Researcher: The target is a type II toxin-antitoxin system RelE/ParE family toxin from Actinomycetota. Its site mixes hydrophobic and charged side chains across helices and strands, so a binder must cover greasy surface without burying unpaired charges.

The target sequence is: MTYSIELTPGARRALTHDLPEAIAVACWNFISGDLAEHPYRVGSSLRDEHLGRYAARRGEFRIIYEIHDQVVVVRVVSIRHRRDVYRPR

The starting minibinder is: KKKRKEELYYYIINAMREFRRLLKERKVEKAKEYAIEVLKKYLEMGGSFASAVDVLDLMSKELKKILGDYKEKGKFFNEVMSELFKINRERQ

Predicted structure:
Amino acid sequence: MTYSIELTPGARRALTHDLPEAIAVACWNFISGDLAEHPYRVGSSLRDEHLGRYAARRGEFRIIYEIHDQVVVVRVVSIRHRRDVYRPR
Amino acid sequence: KKKRKEELYYYIINAMREFRRLLKERKVEKAKEYAIEVLKKYLEMGGSFASAVDVLDLMSKELKKILGDYKEKGKFFNEVMSELFKINRERQ
Repeated sequence: MTYSIELTPGARRALTHDLPEAIAVACWNFISGDLAEHPYRVGSSLRDEHLGRYAARRGEFRIIYEIHDQVVVVRVVSIRHRRDVYRPR
Repeated sequence: KKKRKEELYYYIINAMREFRRLLKERKVEKAKEYAIEVLKKYLEMGGSFASAVDVLDLMSKELKKILGDYKEKGKFFNEVMSELFKINRERQ
């Protein structure tokens, strides 16, 4: 079963502006491929204030998404580039 | 720049009317081909890649509204978005 993809404005901005082009292409290929086909397999469920959301990490990007089974939609909530992420001290 | 923005705006308004017409006639493949041509021209007229994808999002929502079909919406969005990435790369 392949899910339809929806992108929030923030996710669209990441793919079209914020991410380096090579990373954006890889991210889109993941979203439109493995994520759309296997949303429960490619990521892990989040807890607490993020209940109902999932996170997936591939190489240099991490995405947060929701799975809406009734309408067969994966909604990509945010996309972060790994290298611009705050690092633990 | 104001005149350019108005030209882009009216271009999209007119394009959306034709896009809806094709969908109401159930010409889904023609609507997809038209959407790709519209967004390609939008970029040629100086529209940004980011704003082109915003227009694509609007088109996909209109498609779902008219056809009532999430699967067709998703198929449309994925195919056109992939084409926009190719077009944008070739322009740079």

Modeller: All structures here are computed, and every effect on binding comes from calculation rather than experiment.

Researcher: What comes of editing the binder from D to H at position 57, S to T at position 82 and R to A at position 89?

Modeller: Predicted binding is improved, making this variant the incumbent, the design on which edits build. In binder helix 3, H57 trades a salt bridge with target R12 for a hydrogen bond, still lying against it. In helix 4, T82 preserves the hydrogen bond to target W28, while A89 gives up packing against target V25. No edit can be credited individually.

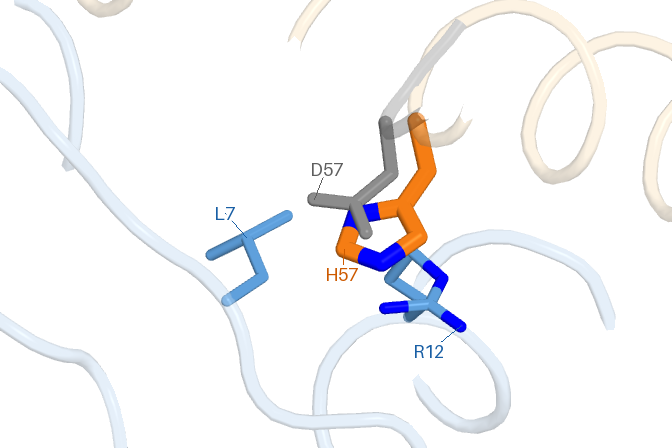
D to H at position 57, with the old side chain gray, the new one orange and target L7 and R12 blue. Dashes in these pictures mark polar contacts in a single prediction; the description keeps to bonds found in a majority of the models.

Researcher: What about F to L at position 49, G to Y at position 74 and I to H at position 87?

Modeller: That variant ranks lower. In helix 3, L49 only grazes target T16, where phenylalanine packs. In helix 4, Y74 gains packing and a hydrogen bond with target E6, while position 87 has no lasting contact either way. Contacts form elsewhere with target T16 and E21, but polar links to target R12 and S4 disappear, perhaps outweighing the gains.

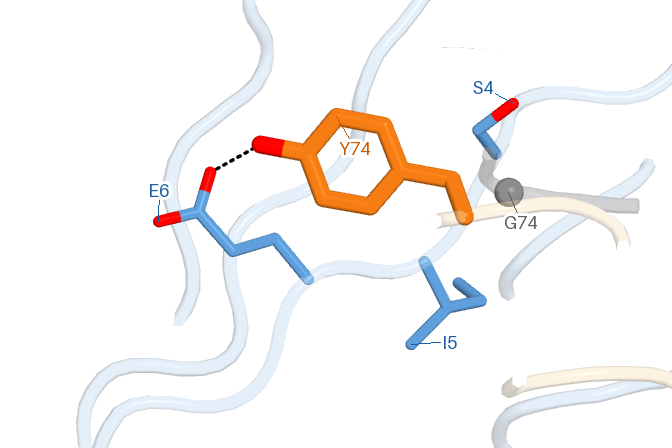
G to Y at position 74, with target S4, I5 and E6.

Researcher: And A to L at position 50?

Modeller: The edit is predicted to be advantageous and joins the incumbent. Alanine in helix 3 scarcely reaches target T16, whereas leucine rests against both R13 and T16, probably covering their nonpolar portions.

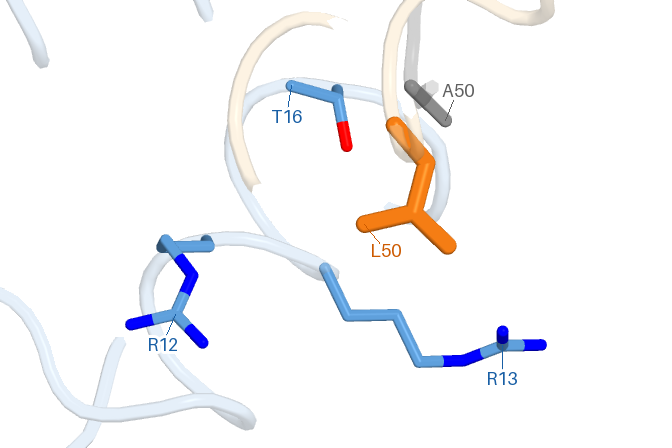
A to L at position 50, with target R12, R13 and T16.

Researcher: How do E to I at position 7, R to E at position 17 and G to H at position 74 fare?

Modeller: Predicted binding is greatly reduced, so the incumbent stays. Binder positions 7 and 17, in helix 1, have no stable target contact before or after. H74 packs against target S4 and E6, where glycine only brushes S4. These contacts do not explain the loss.

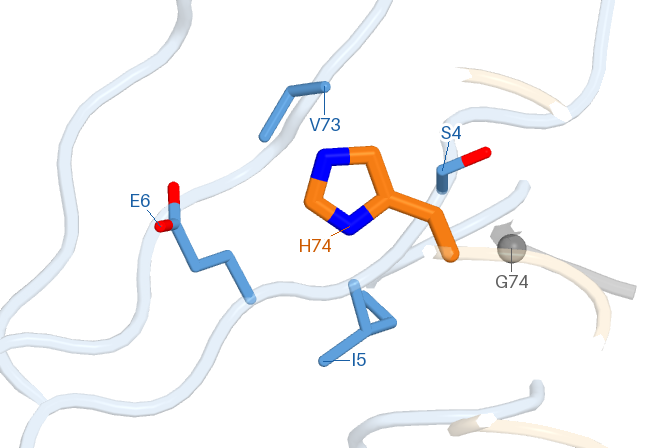
G to H at position 74, with target S4, I5, E6 and V73.

Researcher: And G to H at position 74 alone?

Modeller: It also ranks far lower, so this edit suffices to harm the incumbent. Histidine lies against target S4 and hydrogen bonds to the backbone of target Y3 and I5. Fitting a ring where glycine leaves space may cost more than those bonds return in this setting.

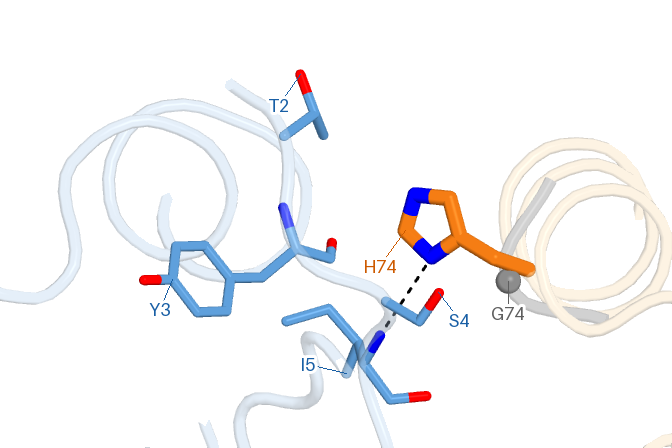
G to H at position 74, with target Y3, S4 and I5.

Researcher: What follows from F to I at position 49, L to E at position 50 and V to L at position 53?

Modeller: This is expected to be a much weaker binder. All three original helix 3 residues meet target T16, with L50 also reaching target R13 and V53 target R12. The variant cannot be placed reliably, so its contacts are unknown. Reshaping this hydrophobic cluster while adding charge may spoil its fit.

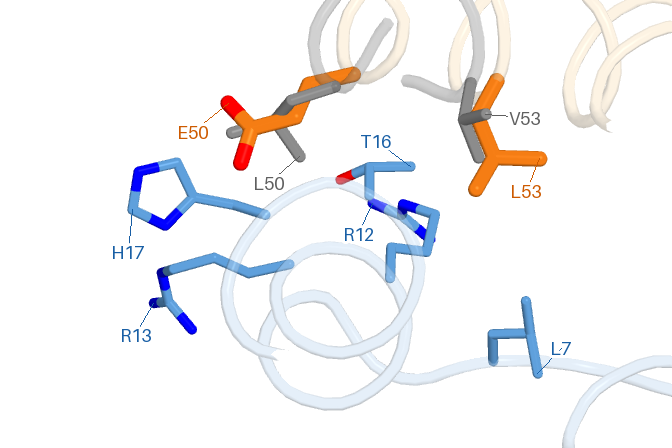
L to E at position 50 and V to L at position 53, with target R12, R13 and T16.

Researcher: What does M to V at position 81 do?

Modeller: It is predicted to be severely damaging. Methionine extends from helix 4 to target L15 and W28, but with valine no trustworthy arrangement of the complex emerges. A short, branched side chain probably cannot span that distance, and it suits a helix less well.

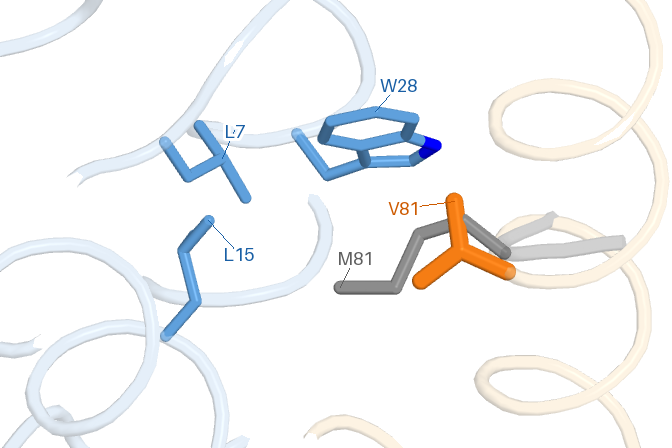
M to V at position 81, with target L7, L15 and W28.

Researcher: And F to Y at position 49?

Modeller: Predicted binding is sharply reduced. Both rings sit against target T16, so the contacts offer no explanation. One possibility is that the added hydroxyl loses water without finding a partner.

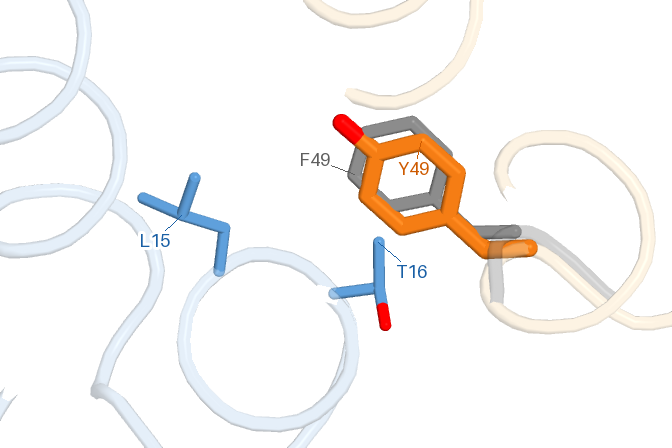
F to Y at position 49, with target L15 and T16.

Researcher: How about F to M at position 77?

Modeller: The variant ranks lower. Phenylalanine in helix 4 bridges target L7 and W28, while methionine retains only L7. The broad aromatic ring seems better shaped to reach both the strand and the tryptophan.

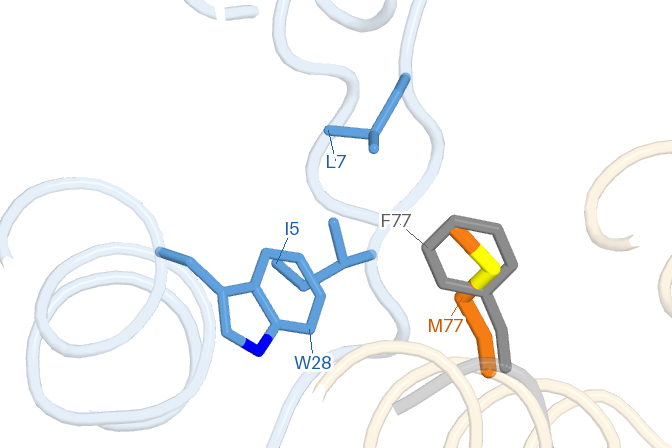
F to M at position 77, with target I5, L7 and W28.

Researcher: And F to L at position 85?

Modeller: A far weaker binder is expected. From helix 4, phenylalanine covers target L15, A24, V25 and W28, but leucine holds only W28. Being hydrophobic is apparently insufficient without the reach to cover this patch.

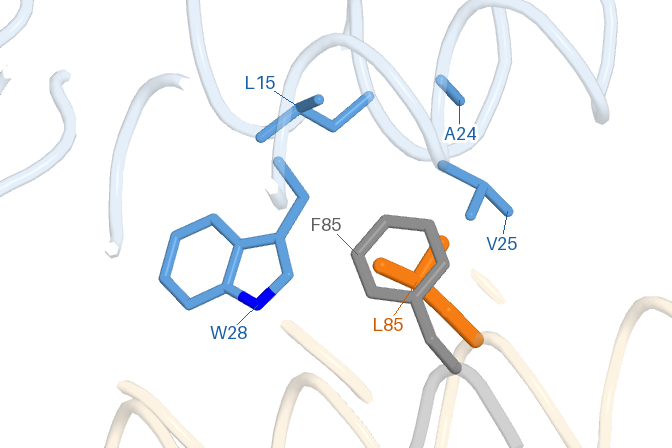
F to L at position 85, with target L15, A24, V25 and W28.

Researcher: What about F to W at position 49, T to Q at position 82 and Q to K at position 92?

Modeller: Together they are predicted to be damaging, and the incumbent stands. W49 still meets target T16, and K92, at the binder's end, turns a glancing contact with target E21 into a salt bridge. However, Q82 loses the hydrogen bond to target W28, and binder F85 loses target L15. Those losses may dominate, though the edits' effects cannot be separated.

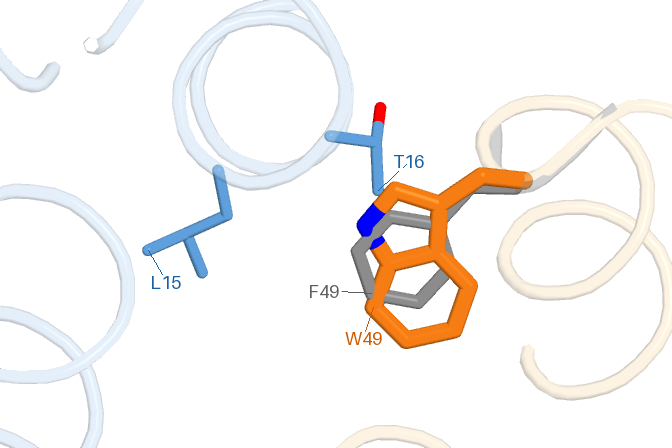
F to W at position 49, with target L15 and T16.

Researcher: And F to L at position 49, G to H at position 74 and N to V at position 88?

Modeller: This variant ranks higher and becomes the incumbent. L49 keeps contact with target T16, and H74 settles against target S4. In helix 4, V88 packs against target E21 and V25, where asparagine has no lasting contact. Binder A89 now reaches target V25, and binder R91 forms a salt bridge with target E21, although polar links to target R12 and packing against R13 are lost.

Since H74 alone is predicted to be very damaging, its effect evidently depends on the accompanying edits. The new packing around binder V88 is a plausible source of the gain, but no variant isolates it.

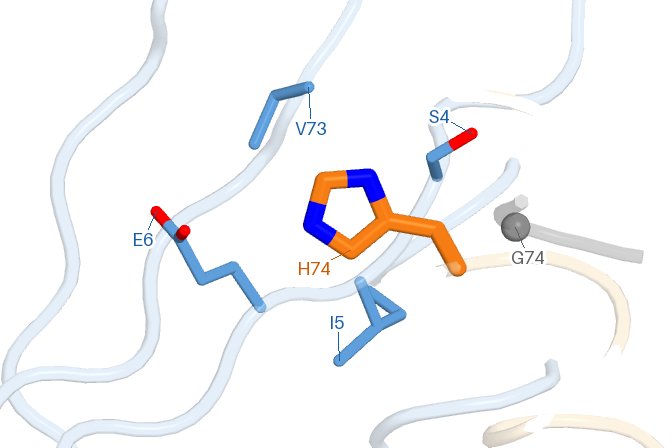
G to H at position 74, with target S4, I5, E6 and V73.

Researcher: What comes of L to I at position 49, L to G at position 50 and V to K at position 88?

Modeller: Predicted binding is greatly reduced. The two leucines rest on target T16, with L50 also on target H17, whereas I49 and G50 merely skim T16. K88 gains a salt bridge to target E21 but loses V25. Lost nonpolar packing probably outweighs the charge pair, and glycine may also loosen helix 3.

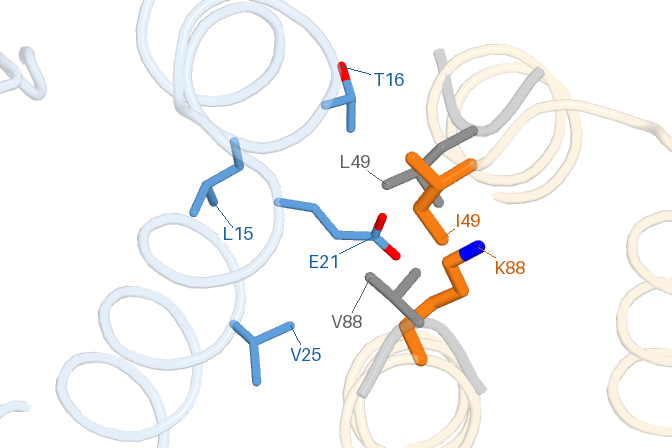
V to K at position 88 and L to I at position 49, with target L15, T16, E21 and V25.

Researcher: How does E to T at position 62 fare?

Modeller: It is predicted to be tolerated, without displacing the incumbent. Neither side chain at this helix 3 position engages the target steadily, which probably explains the indifference.

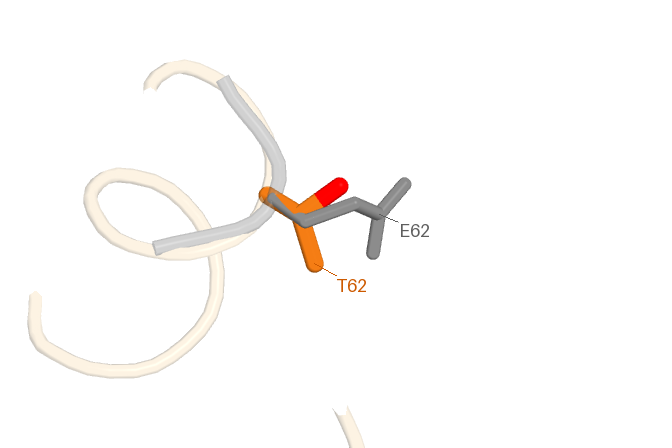
E to T at position 62, with no target residue near enough to draw.

Researcher: And E to K at position 37?

Modeller: Predicted binding is essentially unchanged, and the edit is not kept. This helix 2 position lacks a consistent target contact with either charge. Binder N78 picks up packing against target I5, to no evident benefit.

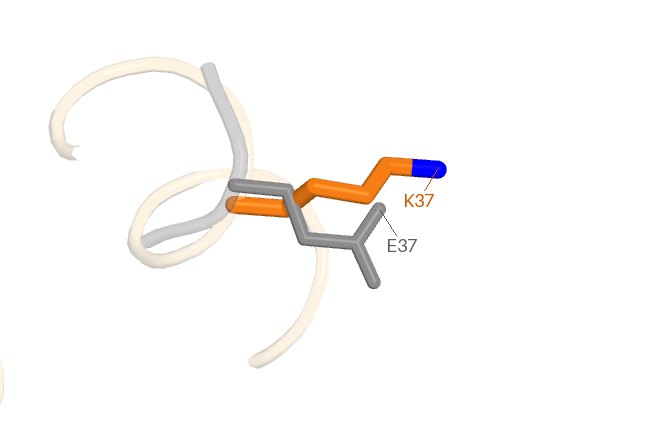
E to K at position 37, with no target residue near enough to draw.

Researcher: What about E to I at position 7, R to E at position 17 and F to M at position 85?

Modeller: The variant ranks about level, so the incumbent remains. The helix 1 positions again make no stable contact. M85 covers target L15, A24, V25 and W28, as phenylalanine does. Set beside the leucine result, this suggests that reach matters more here than aromaticity.

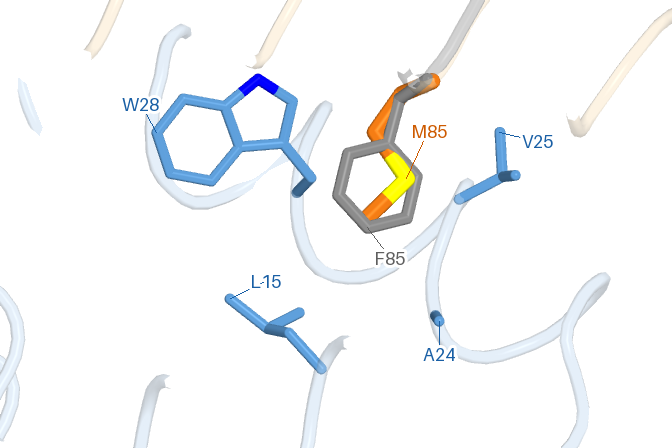
F to M at position 85, with target L15, A24, V25 and W28.

Researcher: Which design is best overall?

Modeller: The incumbent carrying L49, L50, H57, H74, T82, V88 and A89. It ranks far higher than the start, and its interface is predicted with confidence.

Its sequence is: KKKRKEELYYYIINAMREFRRLLKERKVEKAKEYAIEVLKKYLEMGGSLLSAVDVLHLMSKELKKILGDYKEKHKFFNEVMTELFKIVAERQ

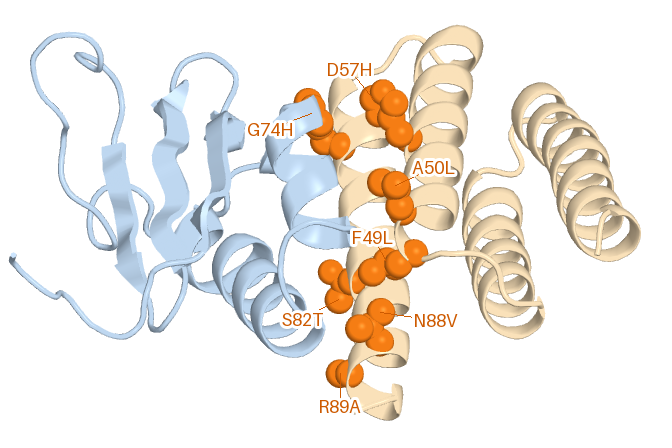
The whole final complex, with the target pale blue, the binder pale orange and side chains that differ from the start as orange spheres.

Researcher: What does this target want from a binder?

Modeller: The predictions favor long hydrophobic side chains on binder helix 4, facing target L7, L15, A24, V25 and W28: phenylalanine at 77, methionine at 81, and phenylalanine or possibly methionine at 85. Around them, the best design has T82 hydrogen bonding to target W28, V88 and A89 against target V25, and R91 paired with target E21. On helix 3, they favor nonpolar cover for target T16, particularly leucine at 50, accompanied by L49 and V53, with H57 against target R12.

They disfavor valine at 81, leucine at 85, methionine at 77, tyrosine at 49, and histidine at 74 without its accompanying edits. They also argue against giving up existing packing for a new salt bridge or hydrogen bond.